Sequence changes in a minibinder against bacterial shikimate kinase

The target is shikimate kinase from bacteria.

Target sequence: MRSKSELQPVSTVIITGPPGAGKSSTARALAEMIGGEVLDTDQLIEEATGKKISEIFTDDGEQYFRAQEEVAVDRALTHHSSRSKIISLGGGAVLSEITRERLRKSDGKIFFLEVSIAYAAPRIGFNRDRPLLVDNPRAKWVALKKERQAIYESVADVIVNTDGKSAREVAQEIVGTL

Starting binder sequence: DERKELKEEMKEAEDDDGFGDILEFFYIIVKDATGSSSLSRSGSLSRSEWRLLLKLFKMYKEEKKEEKQ

Modelled complex:
Amino acid sequence: MRSKSELQPVSTVIITGPPGAGKSSTARALAEMIGGEVLDTDQLIEEATGKKISEIFTDDGEQYFRAQEEVAVDRALTHHSSRSKIISLGGGAVLSEITRERLRKSDGKIFFLEVSIAYAAPRIGFNRDRPLLVDNPRAKWVALKKERQAIYESVADVIVNTDGKSAREVAQEIVGTL
Amino acid sequence: DERKELKEEMKEAEDDDGFGDILEFFYIIVKDATGSSSLSRSGSLSRSEWRLLLKLFKMYKEEKKEEKQ
């Protein structure tokens, strides 16, 4: 049993879902549980460009950001690691058809972190309805999620409902499927 | 002016969990609200877009401040 007992399975875990789903905190909790490293696509974009995400959006715009995001996902997927990799995808990363193809070809297991507006709203800073804004941010979030729902479902191997769960509880649930 | 203020607001939030997703979401709200086409691909935001984005980040920071209390 020497060869089997000394071999630790190395996993690639990929986390997707809308803003406010707790992807980063879940990724960190999971990495702690299984001895892995976190690869956050936004951080990879910042490393590659030398710019903060805020600078990219305000100076270069969304199309440039999406192009860099595609490259960052590919880097995360091809990154060699002796430990498990936990890849935290930006919420819009899966909008890229190229990224979806790369995800489909990868050996990683993809988790869609499902969340309702009631639980997402506090994390993204609009827990209260604020009629003073020109647009209703809560309604915009619901519309964005509705637009993206089919894509998240199409790429995911597992859907994990996160409502009412801590990041650690979500991470434990992910571990149970590995 | 509003650009400078916005950059200061974002700098204070850049380390928050999920900041990239929040910024992307706010950017989408701003572009929808102003009727901006994809022709704004140069990355330039209009004065009204900077103003709205600043309002969104001020609201975000107020909500986060209340949570920490």

All structures and binding effects described here are computed, not measured; they are plausible, but they remain predictions.

1. The first design carries two swaps, Asp17 to Glu in the loop after helix 1 and Ser42 to Leu in the loop before helix 3. Relative to the starting binder, they make the predicted interaction with the target stronger, and this design becomes the reference. Glu17 keeps the salt bridge that Asp17 forms with the target's Arg28. Ser42 only grazes the target's Asp59 and Asp60, whereas Leu42 rests against Thr58 and shares a backbone hydrogen bond with it. The larger nonpolar side chain probably helps there, though the two swaps are not separated.

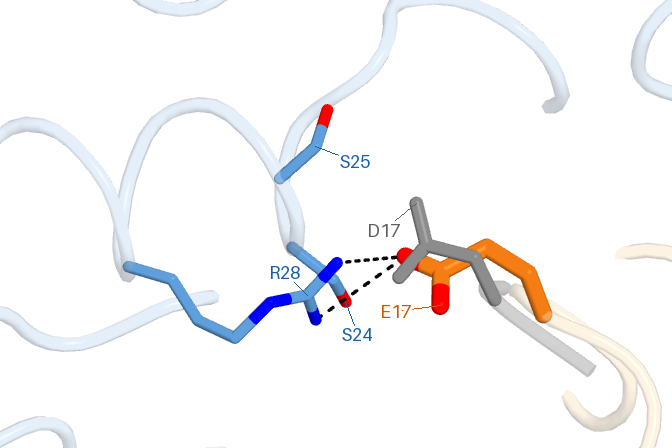
Close-up of Asp17 to Glu, with the old side chain in gray, the new one in orange and the target's Ser24, Ser25 and Arg28 in blue. In every panel, a dashed line is a polar contact in that particular model; the discussion ignores those that don't recur across predictions.

2. Glu24 to Ile and Lys31 to Gln, both in helix 2, are introduced together and give a predicted affinity that is severely compromised, so the reference stays. Glu24 forms salt bridges with the target's Arg66 and Arg148 and a hydrogen bond to the backbone of Gly92. Ile24 touches Phe57 and Phe65 instead. Lys31 loses its salt bridge with the target's Glu62, which Gln31 meets only lightly. The likely cause is the loss of charge pairing.

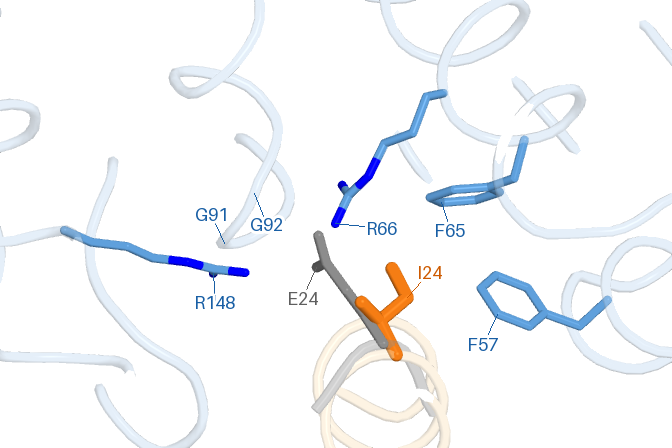
Close-up of Glu24 to Ile, with the target's Phe57, Phe65, Arg66 and Arg148.

3. The next design combines Phe25 to His in helix 2 with Glu63 to Arg in helix 3. Predicted binding affinity following these swaps turns out far lower, and the reference is kept. Phe25 lies against the target's Pro137, Lys140, Trp141 and Leu144; His25 retains only Trp141 and adds Phe126. Glu63 pairs with Arg128 and Arg130, but Arg63 keeps just a contact with Gly125. Placing a positive charge near those two arginines is probably unfavorable.

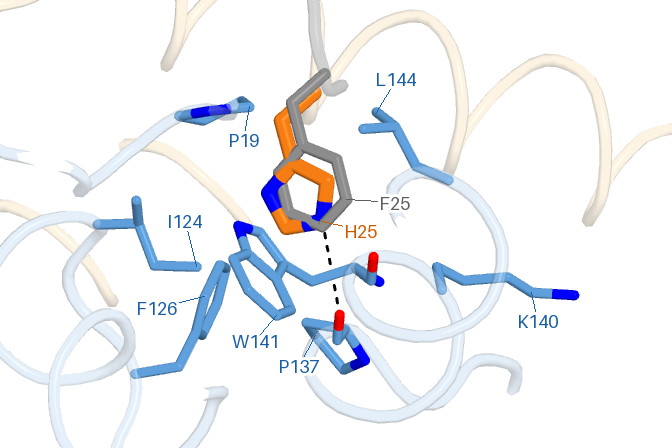
Close-up of Phe25 to His, with the target's Phe126, Pro137, Lys140, Trp141 and Leu144.

4. Ser38 to Pro, in the loop after helix 2, is paired with Glu67 to Gln, near the end of helix 3. Relative to the reference, the pair makes the predicted interaction much weaker, and neither swap is carried forward. Ser38 touches the target's Gln63, while Pro38 has no lasting contact. Gln67 actually gains, resting on Pro122 and hydrogen bonding to its backbone, where Glu67 has only a slight touch. Proline's restricted backbone may disturb the loop, but the contacts do not prove it.

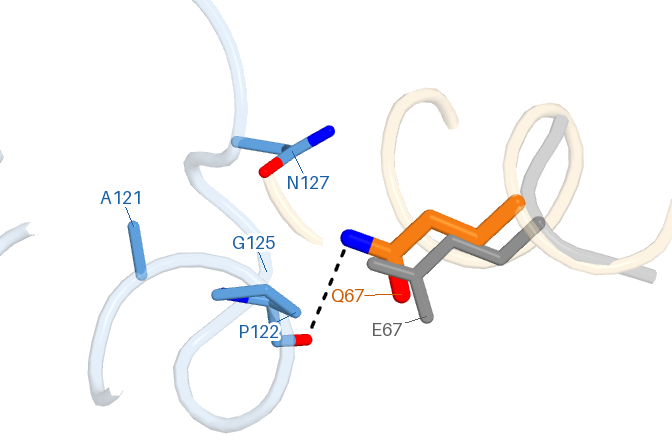
Close-up of Glu67 to Gln, with the target's Ala121, Pro122, Gly125 and Asn127.

5. Phe19 to Trp, at the start of helix 2, and Lys55 to Arg, in helix 3, give a predicted affinity that is strongly compromised. The reference is unchanged. In it, Phe19 sits against the target's Ile53 and Ser54, and Lys55 forms a salt bridge with Asp135. The model places neither new side chain reliably, so their contacts cannot be read. Trp is bulkier than Phe and may fit poorly, whereas Arg keeps the positive charge of Lys.

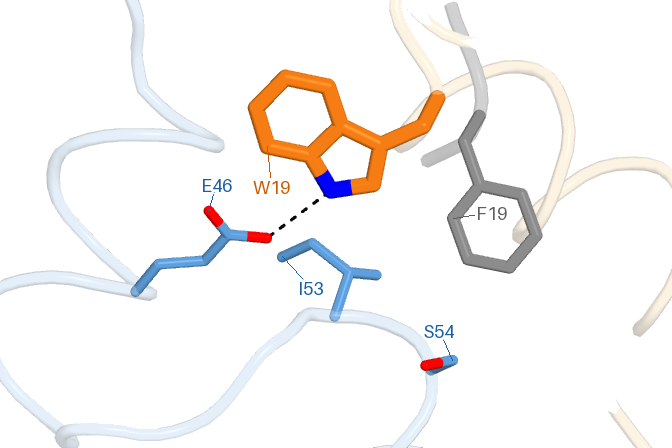
Close-up of Phe19 to Trp, with the target's Glu46, Ile53 and Ser54.

6. This design joins Leu39 to His, in the loop after helix 2, with Tyr60 to Ser, in helix 3. Predicted binding affinity turns out far lower, and the reference stands. Leu39 holds the target's Glu62 through backbone hydrogen bonds, which disappear with His39. Tyr60 covers Ile124, Gly125 and Phe126; Ser60 keeps only a hydrogen bond to the backbone of Ile124. The small polar side chain probably cannot replace the broad aromatic surface.

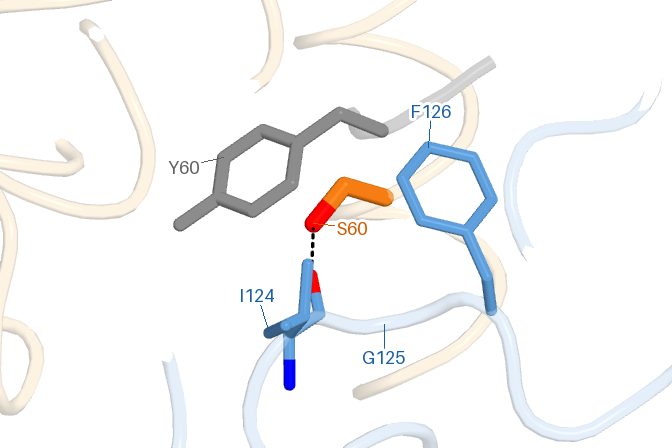
Close-up of Tyr60 to Ser, with the target's Ile124, Gly125 and Phe126.

7. Leu23 to Val, in helix 2, and Leu52 to Ile, in helix 3, are tried together. Relative to the reference, they make the predicted interaction much weaker, so both are dropped. Leu23 contacts the target's Phe57, and Val23 keeps that contact while adding Ile53 and Ser54. Leu52 touches Asp135, and Ile52 touches Val134 instead. Elsewhere, Met10 loses Thr58 and Asp15 loses its salt bridge with Lys52. These changes do not clearly explain so large a drop.

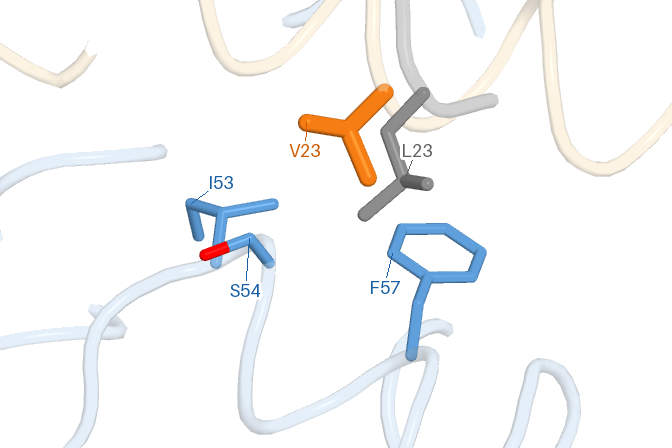
Close-up of Leu23 to Val, with the target's Ile53, Ser54 and Phe57.

8. Glu17 to Tyr, in the loop after helix 1, and Phe25 to Ile, in helix 2, give a predicted affinity that is badly compromised, and the reference remains. There, Glu17 forms a salt bridge with the target's Arg28, and Phe25 lies against Pro137, Lys140, Trp141 and Leu144. Neither replacement is placed with confidence, so no new contacts can be described. Tyr17 cannot supply the negative charge that Arg28 pairs with, which may contribute.

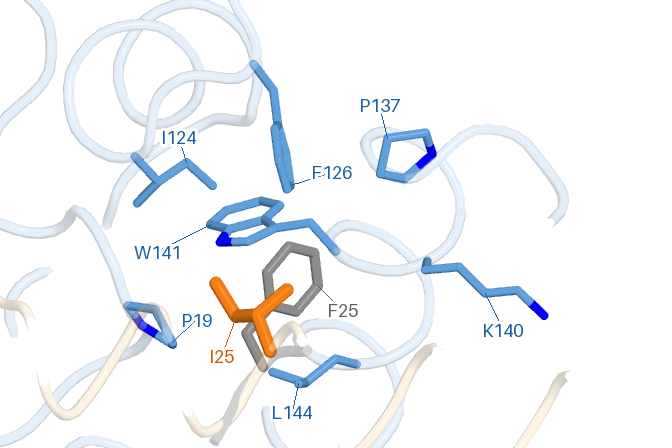
Close-up of Phe25 to Ile, with the target's Ile124, Phe126, Pro137, Lys140, Trp141 and Leu144.

9. Arg41 to Gln, in the loop before helix 3, accompanies Glu63 to Gln, in helix 3. Predicted binding affinity following the two swaps turns out lower, and the reference is retained. Gln41 still touches the target's Asp59 and Asp60, as Arg41 does. Gln63 keeps Gly125 and reaches Asn127, but loses the salt bridges of Glu63 with Arg128 and Arg130. Losing that negative charge is a plausible reason, although Lys31 also gives up its salt bridge with Glu62.

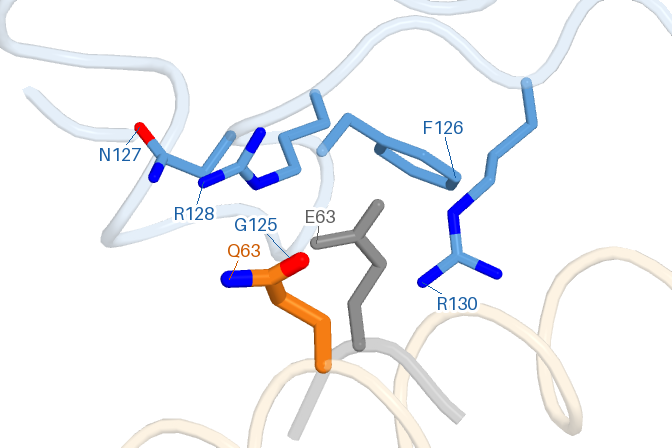
Close-up of Glu63 to Gln, with the target's Gly125, Phe126, Asn127, Arg128 and Arg130.

10. Glu17 to Leu, in the loop after helix 1, and Phe26 to Leu, in helix 2, form the next pair. Relative to the reference, they make the predicted interaction much weaker, and the reference carries on. Leu17 lies against the target's Ser24 and Arg28, but cannot form the salt bridge that links Glu17 to Arg28. Leu26 still contacts Phe126, as Phe26 does. The missing charge pair is a likely contributor.

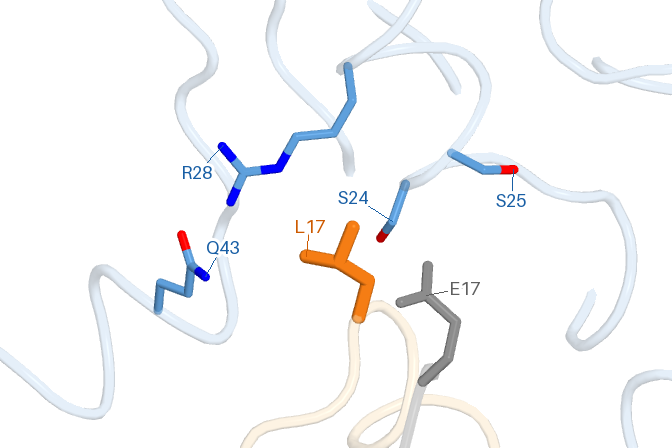
Close-up of Glu17 to Leu, with the target's Ser24, Ser25, Arg28 and Gln43.

11. Here Leu39 to Glu, in the loop after helix 2, is introduced with Glu63 to Gln, in helix 3. The predicted affinity is compromised, and the reference is not replaced. Glu39 loses the backbone hydrogen bonds that Leu39 shares with the target's Glu62. Gln63 touches Gly125 and Asn127, without the salt bridges of Glu63 to Arg128 and Arg130. One probable factor is that Glu39 brings a negative charge towards the like charge of Glu62.

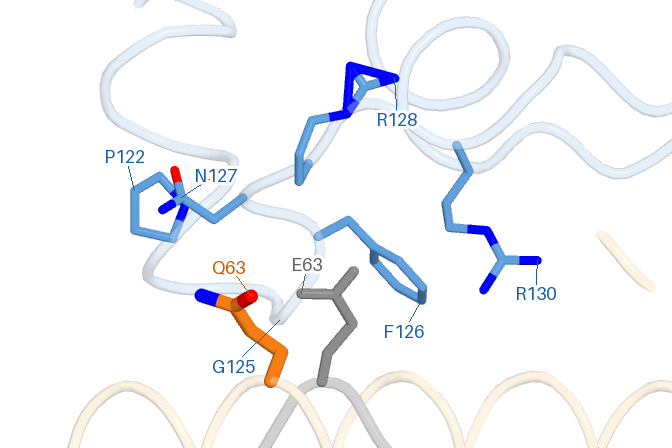
Close-up of Glu63 to Gln, with the target's Gly125, Asn127, Arg128 and Arg130.

12. Two neighbors in helix 2 change together, Leu23 to Ala and Glu24 to Ile. Predicted binding affinity turns out far lower, leaving the reference as it is. Leu23 touches the target's Phe57, while the much smaller Ala23 just reaches Ser54. Ile24 meets Ile53, Phe57 and Phe65, but the salt bridges of Glu24 with Arg66 and Arg148 are gone. The lost charge pairing probably outweighs the added nonpolar contact.

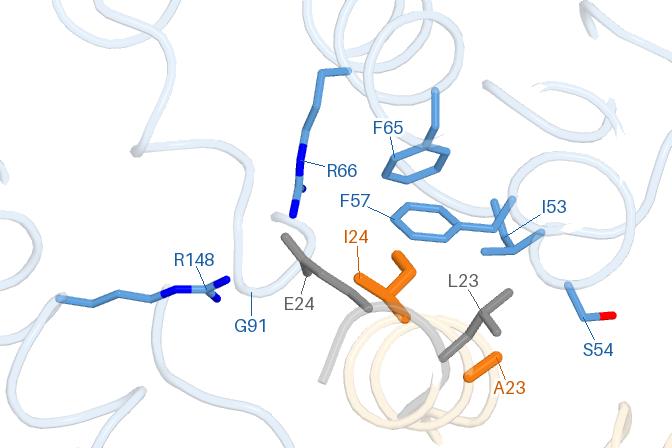
Close-up of Leu23 to Ala and Glu24 to Ile, with the target's Ile53, Phe57, Phe65, Arg66 and Arg148.

13. Leu42 to Phe, in the loop before helix 3, comes with Glu67 to Asp, near the end of that helix. Relative to the reference, the pair makes the predicted interaction weaker, and it is not kept. Leu42 rests on the target's Thr58 and shares a backbone hydrogen bond with it; Phe42 loses both and only brushes Gln63. Asp67 loses the faint contact of Glu67 with Pro122. The bulkier Phe may not fit beside Thr58.

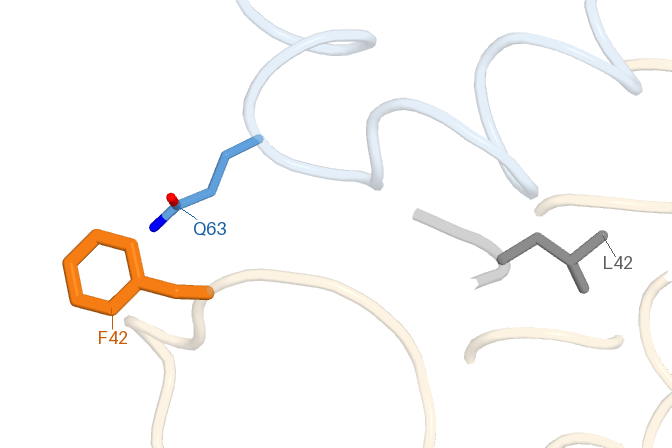
Close-up of Leu42 to Phe, with the old binder laid onto the new pose and the target's Gln63 drawn.

14. Glu24 to Asp and Ile28 to Thr, both in helix 2, give a predicted affinity that is improved, and this design becomes the new reference. Asp24 keeps the salt bridges with the target's Arg66 and Arg148, though it gives up the hydrogen bond to the backbone of Gly92. Thr28 stays against Leu144, as Ile28 does, and adds a hydrogen bond to Arg148. That polar contact may help, but the swaps are not tested apart.

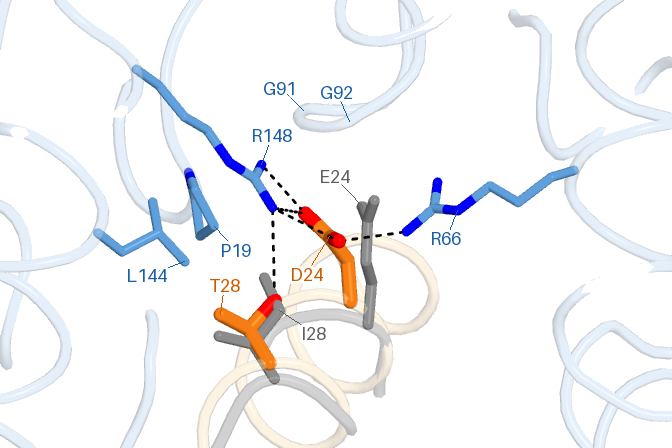
Close-up of Glu24 to Asp and Ile28 to Thr, with the target's Arg66, Gly92, Leu144 and Arg148.

15. Against this new reference, Ile29 to Leu, in helix 2, is combined with Glu63 to Gln, in helix 3. Predicted binding affinity turns out far lower, and the reference holds. Leu29 keeps the target's Lys140 and adds Pro137. Gln63 still touches Gly125 and hydrogen bonds to Arg130, but loses the salt bridges with Arg128 and Arg130 and the hydrogen bonds to the backbone of Asn127 and Arg128. The loss of charge is again a likely factor.

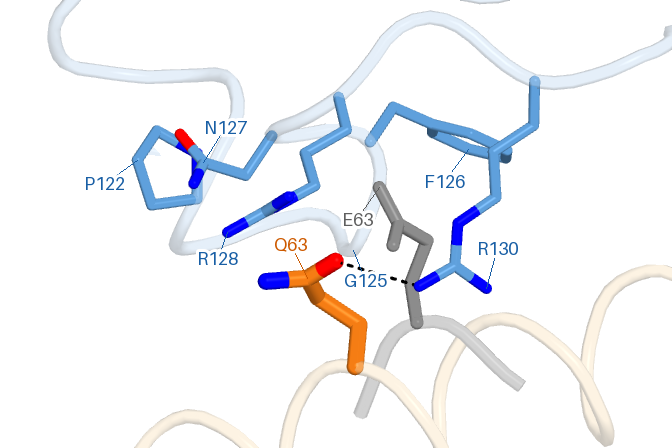
Close-up of Glu63 to Gln, with the target's Gly125, Asn127, Arg128 and Arg130.

16. Met10 to Ala, in helix 1, and Leu42 to Ser, in the loop before helix 3, are made together. Relative to the reference, they make the predicted interaction much weaker, and both are discarded. Met10 covers the target's Ser54 and Thr58, while Ala10 just touches Ser54. Ser42 loses Leu42's contact and backbone hydrogen bond with Thr58. Both new side chains are smaller, which probably leaves this patch less well covered.

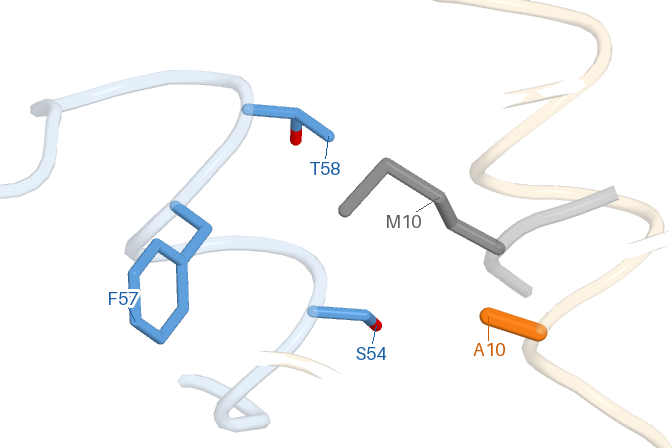
Close-up of Met10 to Ala, with the target's Ser54, Phe57 and Thr58.

17. Adjacent loop residues change next, Ser38 to Pro and Leu39 to Ser. The predicted affinity is heavily compromised, and the reference stays. Ser38 touches the target's Glu62 and Gln63 only slightly, but Leu39 forms backbone hydrogen bonds with Glu62. Neither replacement keeps a steady contact, and the whole binder settles differently, with Met10 leaving Ser54 and Thr58. Proline's restricted backbone may contribute to this shift.

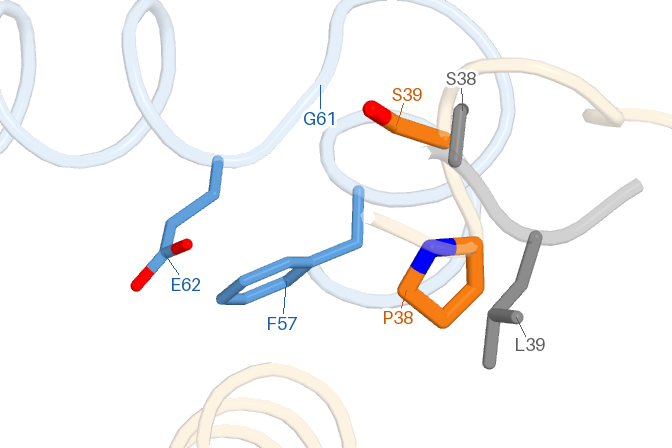
Close-up of Ser38 to Pro and Leu39 to Ser, with the old binder laid onto the new pose and the target's Phe57, Gly61 and Glu62 drawn.

18. Lys31 to Arg, in helix 2, is paired with Ser38 to Pro, in the loop that follows. Predicted binding affinity turns out far lower, so the reference is again kept. Arg31 preserves the salt bridge with the target's Glu62, though not the closer side-chain contact of Lys31. Pro38 loses the slight touches of Ser38, and the binder again shifts, with Met10 leaving Ser54 and Thr58. Since the charge at position 31 survives, its loss cannot be the reason.

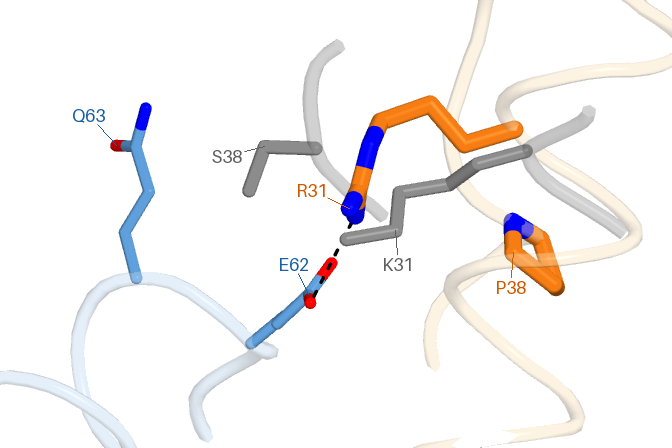
Close-up of Lys31 to Arg and Ser38 to Pro, with the target's Glu62 and Gln63.

The best design overall is therefore the one that adds Asp24 and Thr28 to Glu17 and Leu42. Its predicted binding is far stronger than that of the starting binder.

Final binder sequence: DERKELKEEMKEAEDDEGFGDILDFFYTIVKDATGSSSLSRLGSLSRSEWRLLLKLFKMYKEEKKEEKQ

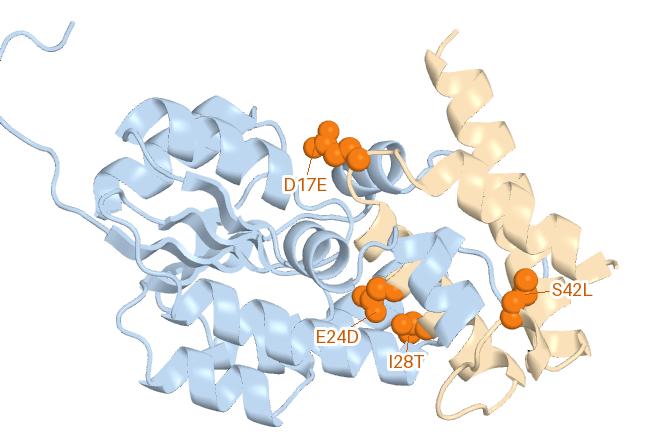
The whole final complex, with the target in pale blue, the binder in pale orange and the side chains that differ from the start as orange spheres.

What this target wants from a binder

The predictions favor negative charge where the target presents arginines. An acid at position 17 faces Arg28, and Tyr or Leu there appears only in weaker designs. At position 24, Glu or Asp can pair with Arg66 and Arg148, whereas Ile loses both. Glu63 faces Arg128 and Arg130, and every design with Gln or Arg in its place is predicted to be weaker.

Between these charges, the predictions favor fitted nonpolar and aromatic side chains: Met10 and Leu42 near Thr58, Phe19 and Leu23 near Ile53 and Phe57, Phe25 by Pro137 and Trp141, and Tyr60 over Ile124 and Gly125. More bulk is not reliably better, as Trp19 and Phe42 suggest, and even the mild change to Val23 falls in a much weaker design. Thr28 shows that a small polar group can serve beside Leu144 and Arg148.

The loop at positions 38 and 39 is best left alone. Pro38 occurs in three much weaker designs, and every replacement of Leu39 loses its backbone hydrogen bonds with Glu62. All of these swaps were made in pairs, so each lesson about a single position is a strong hint at most, not an isolated effect.